# A nanobody against a Fic family protein

The target is a Fic family protein from *Thomasclavelia ramosa*. The site is a mostly helical surface with an adjoining loop, where hydrophobic side chains lie among polar and charged ones.

Target sequence: MISGVDLKSAQPWEVDSKIEELLKQWEDSGKTFEDIIKFHAQFENIHPYQDGNGRIGRFIMLKQCVENDLDLILIDDQYSREYKKALYIAQSKKDYTMISDVFKKCQSLLDQKLEFLNETIEYINQNRIEMNKQSM

Starting nanobody: QVKLQESGGGLVQPGESLTLSCAVSVRYFLLFGLGWYRQAPGKQREMVASISNSGRTNYLDSVKGRFTVSRDNTKNTVKLQMNSLKPEDTAIYYCNAAFTLGLDRTDYWGQGTQVTVSS

Here is the predicted structure of the unmutated complex.
Amino acid sequence: MISGVDLKSAQPWEVDSKIEELLKQWEDSGKTFEDIIKFHAQFENIHPYQDGNGRIGRFIMLKQCVENDLDLILIDDQYSREYKKALYIAQSKKDYTMISDVFKKCQSLLDQKLEFLNETIEYINQNRIEMNKQSM
Amino acid sequence: QVKLQESGGGLVQPGESLTLSCAVSVRYFLLFGLGWYRQAPGKQREMVASISNSGRTNYLDSVKGRFTVSRDNTKNTVKLQMNSLKPEDTAIYYCNAAFTLGLDRTDYWGQGTQVTVSS
């Protein structure tokens, strides 16, 4: 439940159409850092309860950064509270200043996290391949 | 802007060797899976060799033992060493870079380089 401002998440039956609209907006955008932020805030508002911590929205953002030759945005645990506050402000007021600042701070830590990220990607990809083979 | 540029193709005799190289212009090259594909006239493109972001390799059965794929994460290159070439290896060879996260995969392709093994 989103609280503190009368911000309302999508109803379950609205999710598919809102995602389709958001994807069209993204495809028509300049695909800049600012466009990624706007996408992320809207995506998390449509799906705030489906993965409990926004994991899917963060993976989409990672892929958007890779595909558009931008520094990766990985939310560090030390900025978790600031990120949640910044996300709420972006969603409720369409003010992206705070979330942009949080993401830039996260980008500055990227070199420290690249090896861990690489290992995480391999784990995700290998487990899906291994699980499929094992289930057969 | 992701760009891939192949080099090293050419005309060779059966039994000879070639090394294909591909320069990949991306940020965070280490996160990409890389591969070599080939397409002969009238045939579908097929995977020849791949190397994952962790260095795991896979090969088309018909090239195992003859071809070796490798990557250099400091120079952002992937190479295909092709030994004991046969006329059936004649094809356009394409460099591939892929960013895969779970089921979601985005592929980037080079323009291709011709390898011709005389019969």

Every structure and outcome here is computed rather than measured, reflecting how a structure prediction model rates each variant's interface. Residues are numbered sequentially along each chain, without an antibody numbering scheme.

## CDR1 and the target's loop and helices

The first step swaps R to G at position 27 and S to N at position 54. In CDR1, R27 lies against the target's loop at D69 and L70, hydrogen bonds to D69 and forms a salt bridge with D71. In CDR2, S54 hydrogen bonds to target E122. Computed binding goes down sharply, and the model cannot place the nanobody reliably. Glycine gives up the salt bridge and may loosen CDR1, though either swap could be responsible.

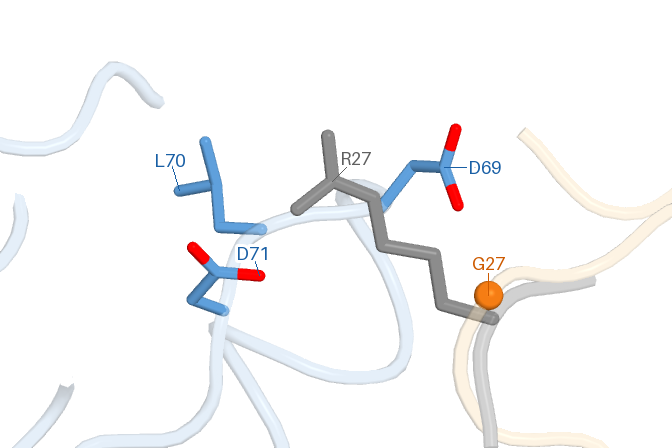
R to G at position 27, overlaid on the earlier pose, with the old side chain gray, the new residue orange and target D69, L70 and D71 blue. Here and below, any dashes link polar atoms that lie close in one sampled model; the text goes by what most predictions agree on, which may be fewer bonds.

Back on the starting design, the next step combines R to N at position 27, again at the target's loop, with R to E at position 105, a CDR3 residue with no stable contact. The predicted loss is large, and the pose becomes uncertain. Both swaps make the binder more negative, which may suit this largely acidic site poorly.

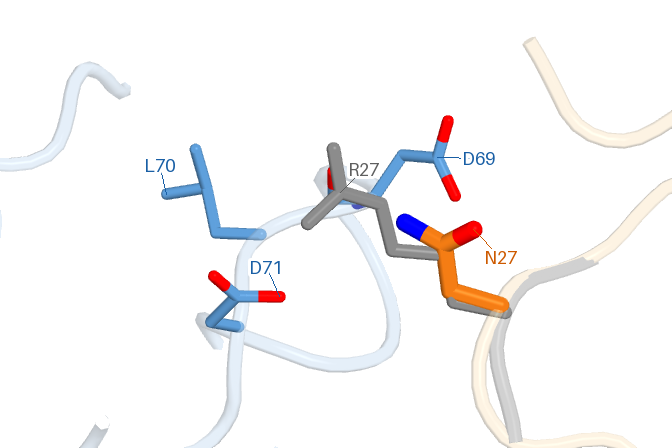
R to N at position 27, overlaid on the earlier pose beside target D69, L70 and D71.

Next come F to R at position 32 and S to D at position 54. Binder F32 rests on target V66, and S54 on target E122. Predicted affinity falls steeply, leaving no trustworthy pose to inspect. One swap would bring a charge to a hydrophobic contact and the other would set acid beside acid, so both are suspects.

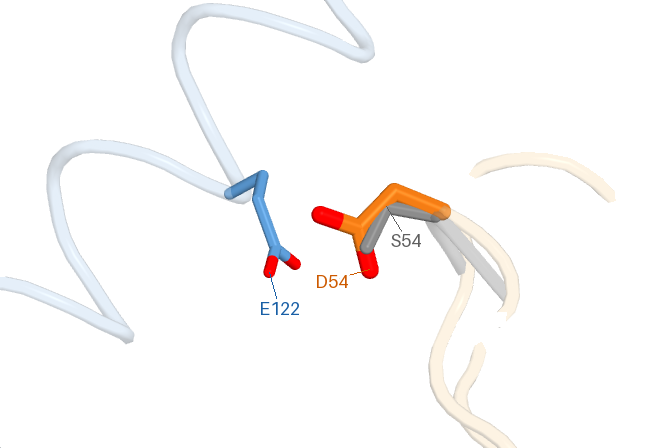
S to D at position 54, overlaid on the earlier pose beside target E122.

A single swap follows, L to M at position 30, where the leucine touches target N118. Computed binding is essentially unchanged, so the swap is not kept. Methionine reaches target L114 as well as N118, but that extra hydrophobic contact seems to be worth little.

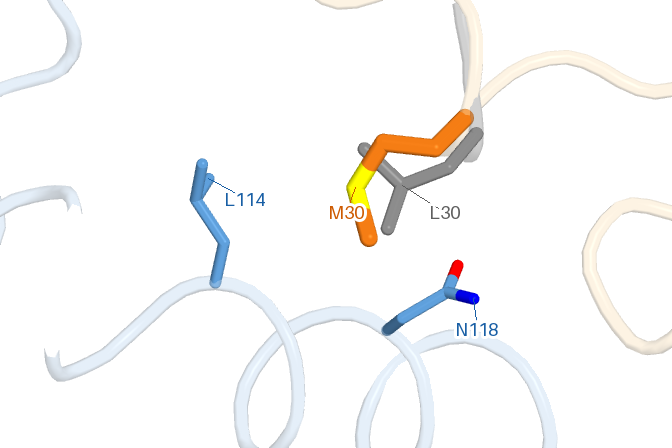
L to M at position 30, with target L114 and N118.

## CDR2, its neighbors and the helix around target N118

Binder N53 sits against target N118 and hydrogen bonds to both its backbone and its side chain. Swapping N to D at position 53 is computed to be strongly unfavorable, and no dependable pose emerges. Aspartate has nearly the same shape as asparagine, so the likely trouble is its negative charge near target E122.

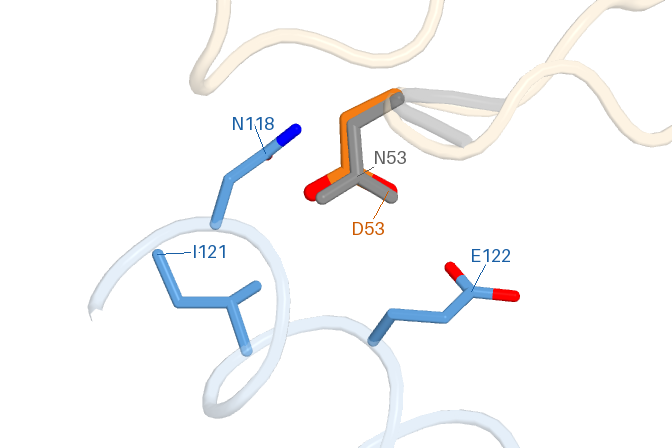
N to D at position 53, overlaid on the earlier pose with target N118, I121 and E122.

The following step pairs S to D at position 52 with Y to E at position 108, in CDR3. The serine only grazes target E122, and the tyrosine target E67. The result is a large predicted loss, with the binder's placement again in doubt. Each swap would put a carboxylate near a target glutamate, which suggests repulsion, although their effects cannot be separated.

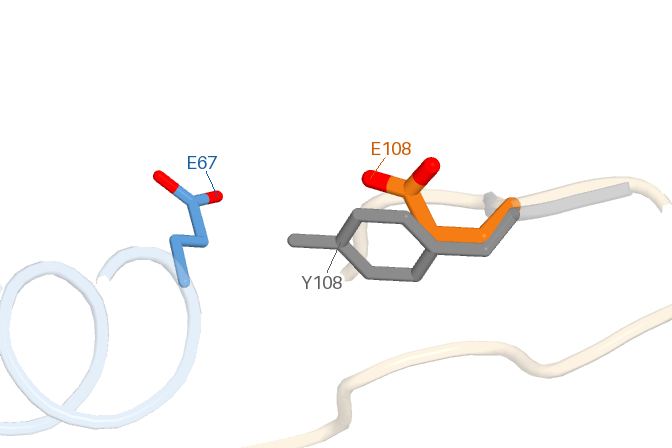
Y to E at position 108, overlaid on the earlier pose beside target E67.

Still on the starting design, S to K at position 54 replaces the serine that hydrogen bonds to target E122. Computed binding goes up, making this the best design so far. The lysine lies along target N118 and E122 and forms salt bridges with E115 and E119. A long, positive side chain probably complements this acidic helix better than a short, neutral one.

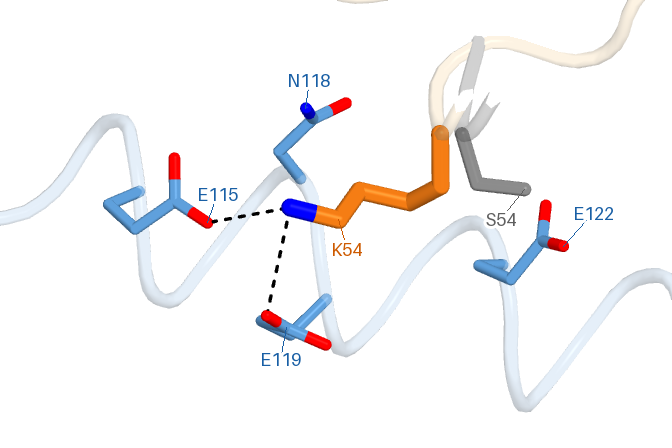
S to K at position 54, with target E115, N118, E119 and E122.

With K54 in place, the next swap is L to R at position 30, whose leucine now only brushes target N118. Predicted affinity rises, and R30 is carried forward. The arginine forms a salt bridge with target E115. Other contacts adjust: binder N53 shifts its packing from target N118 to I121 and E122, and binder Q1 gains a backbone hydrogen bond to target E67. Since methionine made no difference here, charge is a likelier explanation than reach alone.

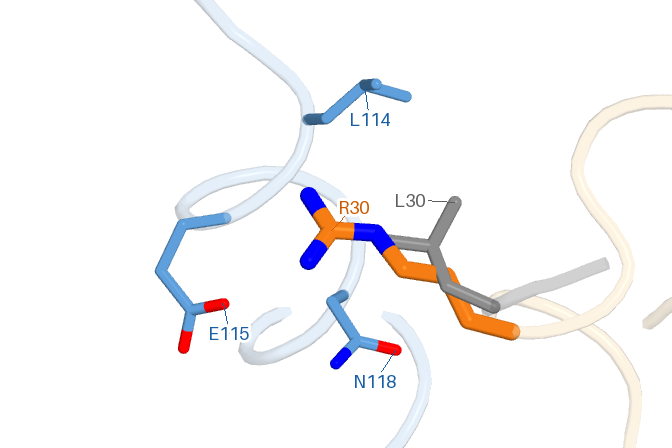
L to R at position 30, with target L114, E115 and N118.

## CDR3 and the surface around target F59

In the best design so far, binder D104 forms a salt bridge with target R55 and touches F59, which binder R105 just skims. This step swaps D to T at position 104 and R to E at position 105. Computed binding goes down, and both are dropped. T104 keeps the F59 contact without the salt bridge, while E105 makes only glancing contact with target F59 and R128. Binder F99 also comes away from target F59 and L62, so lost pairing and looser packing may both contribute.

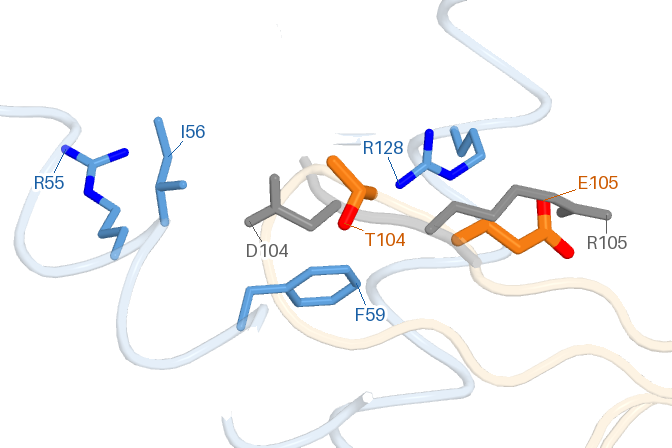
D to T at position 104 and R to E at position 105, with target R55, I56, F59 and R128.

The next pair is L to M at position 101 and D to Y at position 104. Both old residues touch target F59, and the aspartate pairs with target R55. Together the swaps bring a predicted gain, and they join R30 and K54 in the best design so far. M101 contacts target F59, L62 and L117, while Y104 lies against R55, I56 and F59. Broader packing seems to outweigh the lost salt bridge, though neither swap can be credited alone.

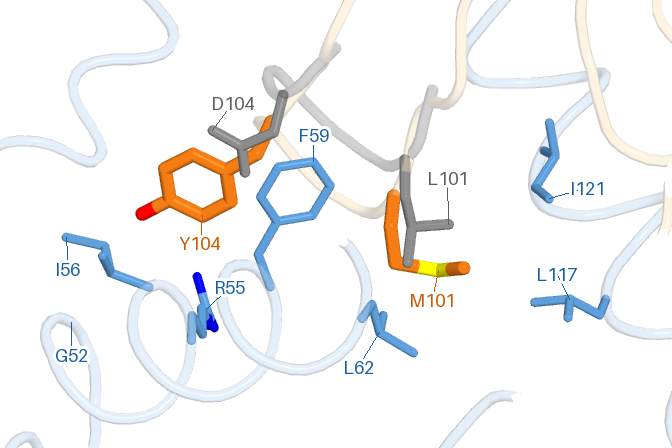
L to M at position 101 and D to Y at position 104, with target residues including R55, I56, F59, L62 and L117.

## The target's loop at D69 and D71

Binder R27 now forms salt bridges with target D69 and D71, hydrogen bonds to the D69 backbone and touches L70. With R to I at position 27 as the only swap, predicted affinity falls sharply, so the arginine stays. Isoleucine keeps only some packing against D69. The pose shifts, and binder R30 loses target E115 while L31 loses target N118 and I121. The arginine appears to anchor CDR1, which fits the earlier losses involving glycine and asparagine here.

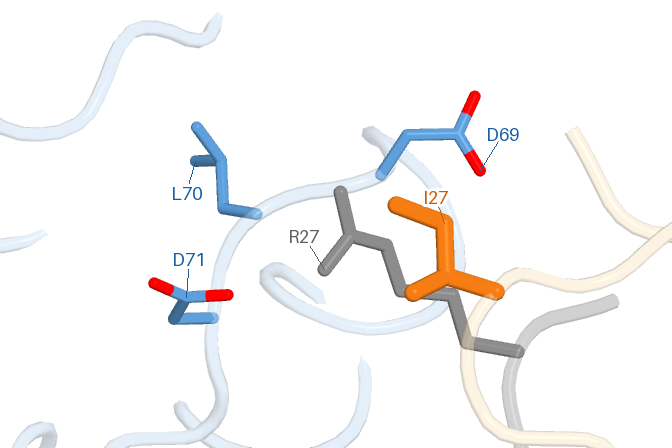
R to I at position 27, with target D69, L70 and D71.

## CDR3 and CDR2 along the helices

The next step swaps L to P at position 103, where the leucine has no lasting contact in the best design so far. Predicted affinity holds about level, and the leucine is retained. The proline's backbone hydrogen bonds to target R128, and binder F99 regains target L62. The contacts do not explain why these additions bring no benefit.

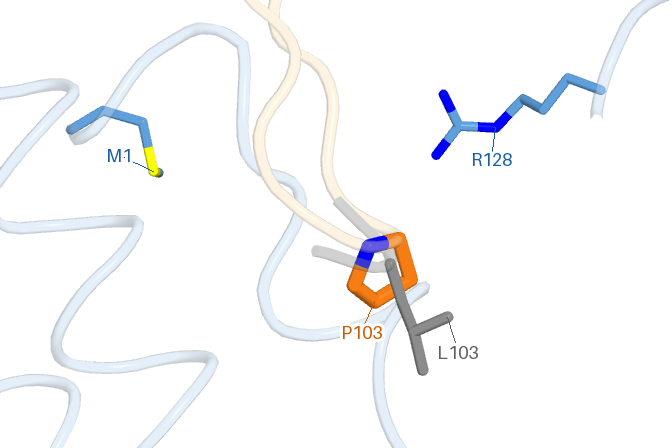
L to P at position 103, with target M1 and R128.

In CDR2, N to V at position 53 replaces a side chain that hydrogen bonds to target N118 and rests against I121 and E122. Computed binding hardly moves, and N53 stays. Valine nestles against the same residues, while backbone hydrogen bonds appear from binder R30 to target N118 and from binder K54 to target E122. The asparagine's hydrogen bonds thus look replaceable, which supports charge as the problem with aspartate.

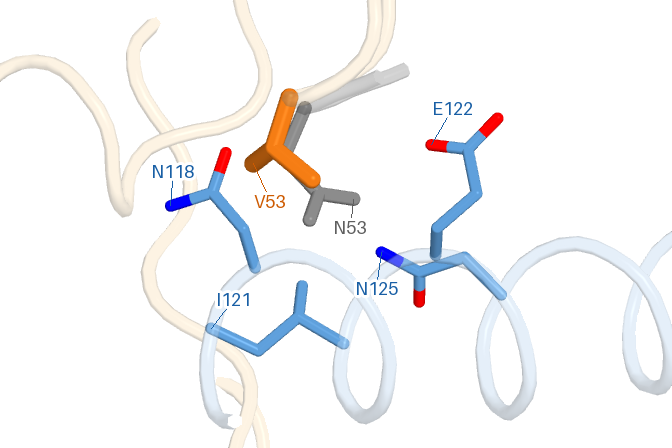
N to V at position 53, with target N118, I121, E122 and N125.

Then come Y to H at position 104 and Y to H at position 108. Y104 covers target R55, I56 and F59, while Y108 now lies against target V66 and E67 and hydrogen bonds to the latter. The pair is computed to be highly unfavorable and is discarded. Neither histidine holds a stable contact, and binder M101 loses target L62, although T100 and G102 gain backbone hydrogen bonds to target N125. The smaller, more polar rings probably cannot reproduce the tyrosines' packing, but which position matters more is unresolved.

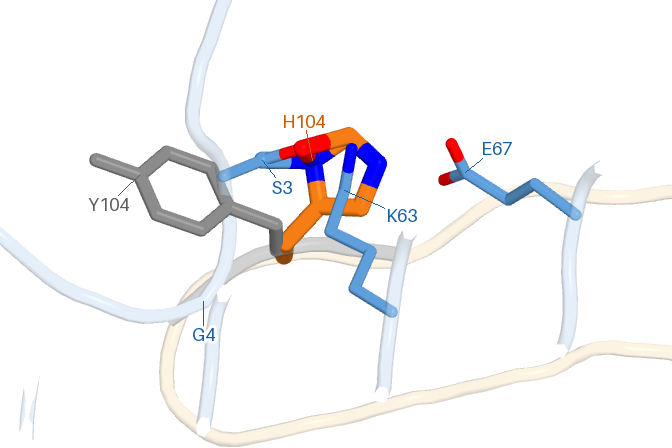
Y to H at position 104, with the old binder overlaid on the new pose near target S3, G4, K63 and E67.

Another step combines Y to G at position 104 with R to E at position 105. The tyrosine lies on target R55, I56 and F59, and the arginine sits close to the like charge of target R128. The outcome is a predicted loss, and neither swap is kept. G104 scarcely reaches F59, and E105 only brushes F59 and R128, forming no salt bridge. Removing the ring plausibly costs more than any relief of repulsion returns, though the glutamate, never tried alone, may itself be harmful.

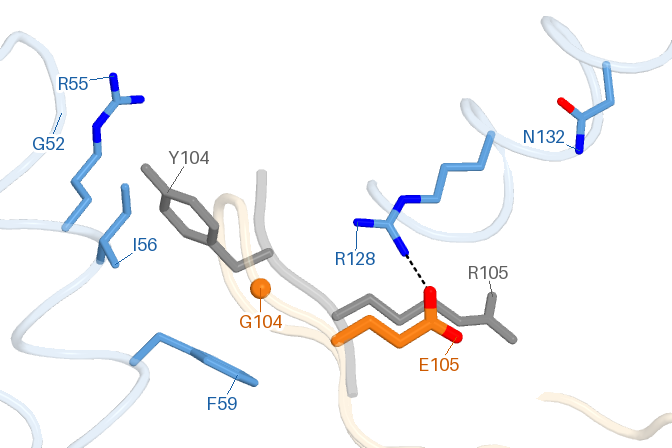
Y to G at position 104 and R to E at position 105, with target residues including R55, I56, F59 and R128.

## The whole interface

The best design overall carries L to R at position 30, S to K at position 54, L to M at position 101 and D to Y at position 104. Its predicted gain over the start is large, and its interface is modelled with confidence.

Final nanobody: QVKLQESGGGLVQPGESLTLSCAVSVRYFRLFGLGWYRQAPGKQREMVASISNKGRTNYLDSVKGRFTVSRDNTKNTVKLQMNSLKPEDTAIYYCNAAFTMGLYRTDYWGQGTQVTVSS

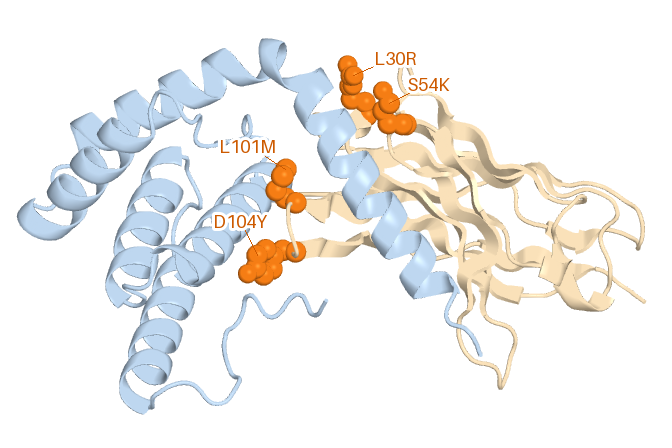
The final complex, with the target pale blue, the binder pale orange and the side chains that differ from the start as orange spheres.

The predictions favor long, positive side chains facing the target's acids: binder R27 at the loop's D69 and D71, and binder R30 and K54 near target E115. Position 53 accepts either asparagine or valine. Binder Y28, L31, F32 and F99 supply hydrophobic packing, though none was varied alone.

In CDR3, the predictions favor bulky, largely nonpolar side chains, with M101 and Y104 together around target F59, and Y108 against target V66 and E67. Position 103 tolerates leucine or proline.

They argue against replacing R27 or putting an acid at position 53. Less directly, since the evidence comes from paired swaps, they also disfavor acids at positions 52, 54, 105 and 108, arginine at position 32, and smaller residues in place of Y104 and Y108.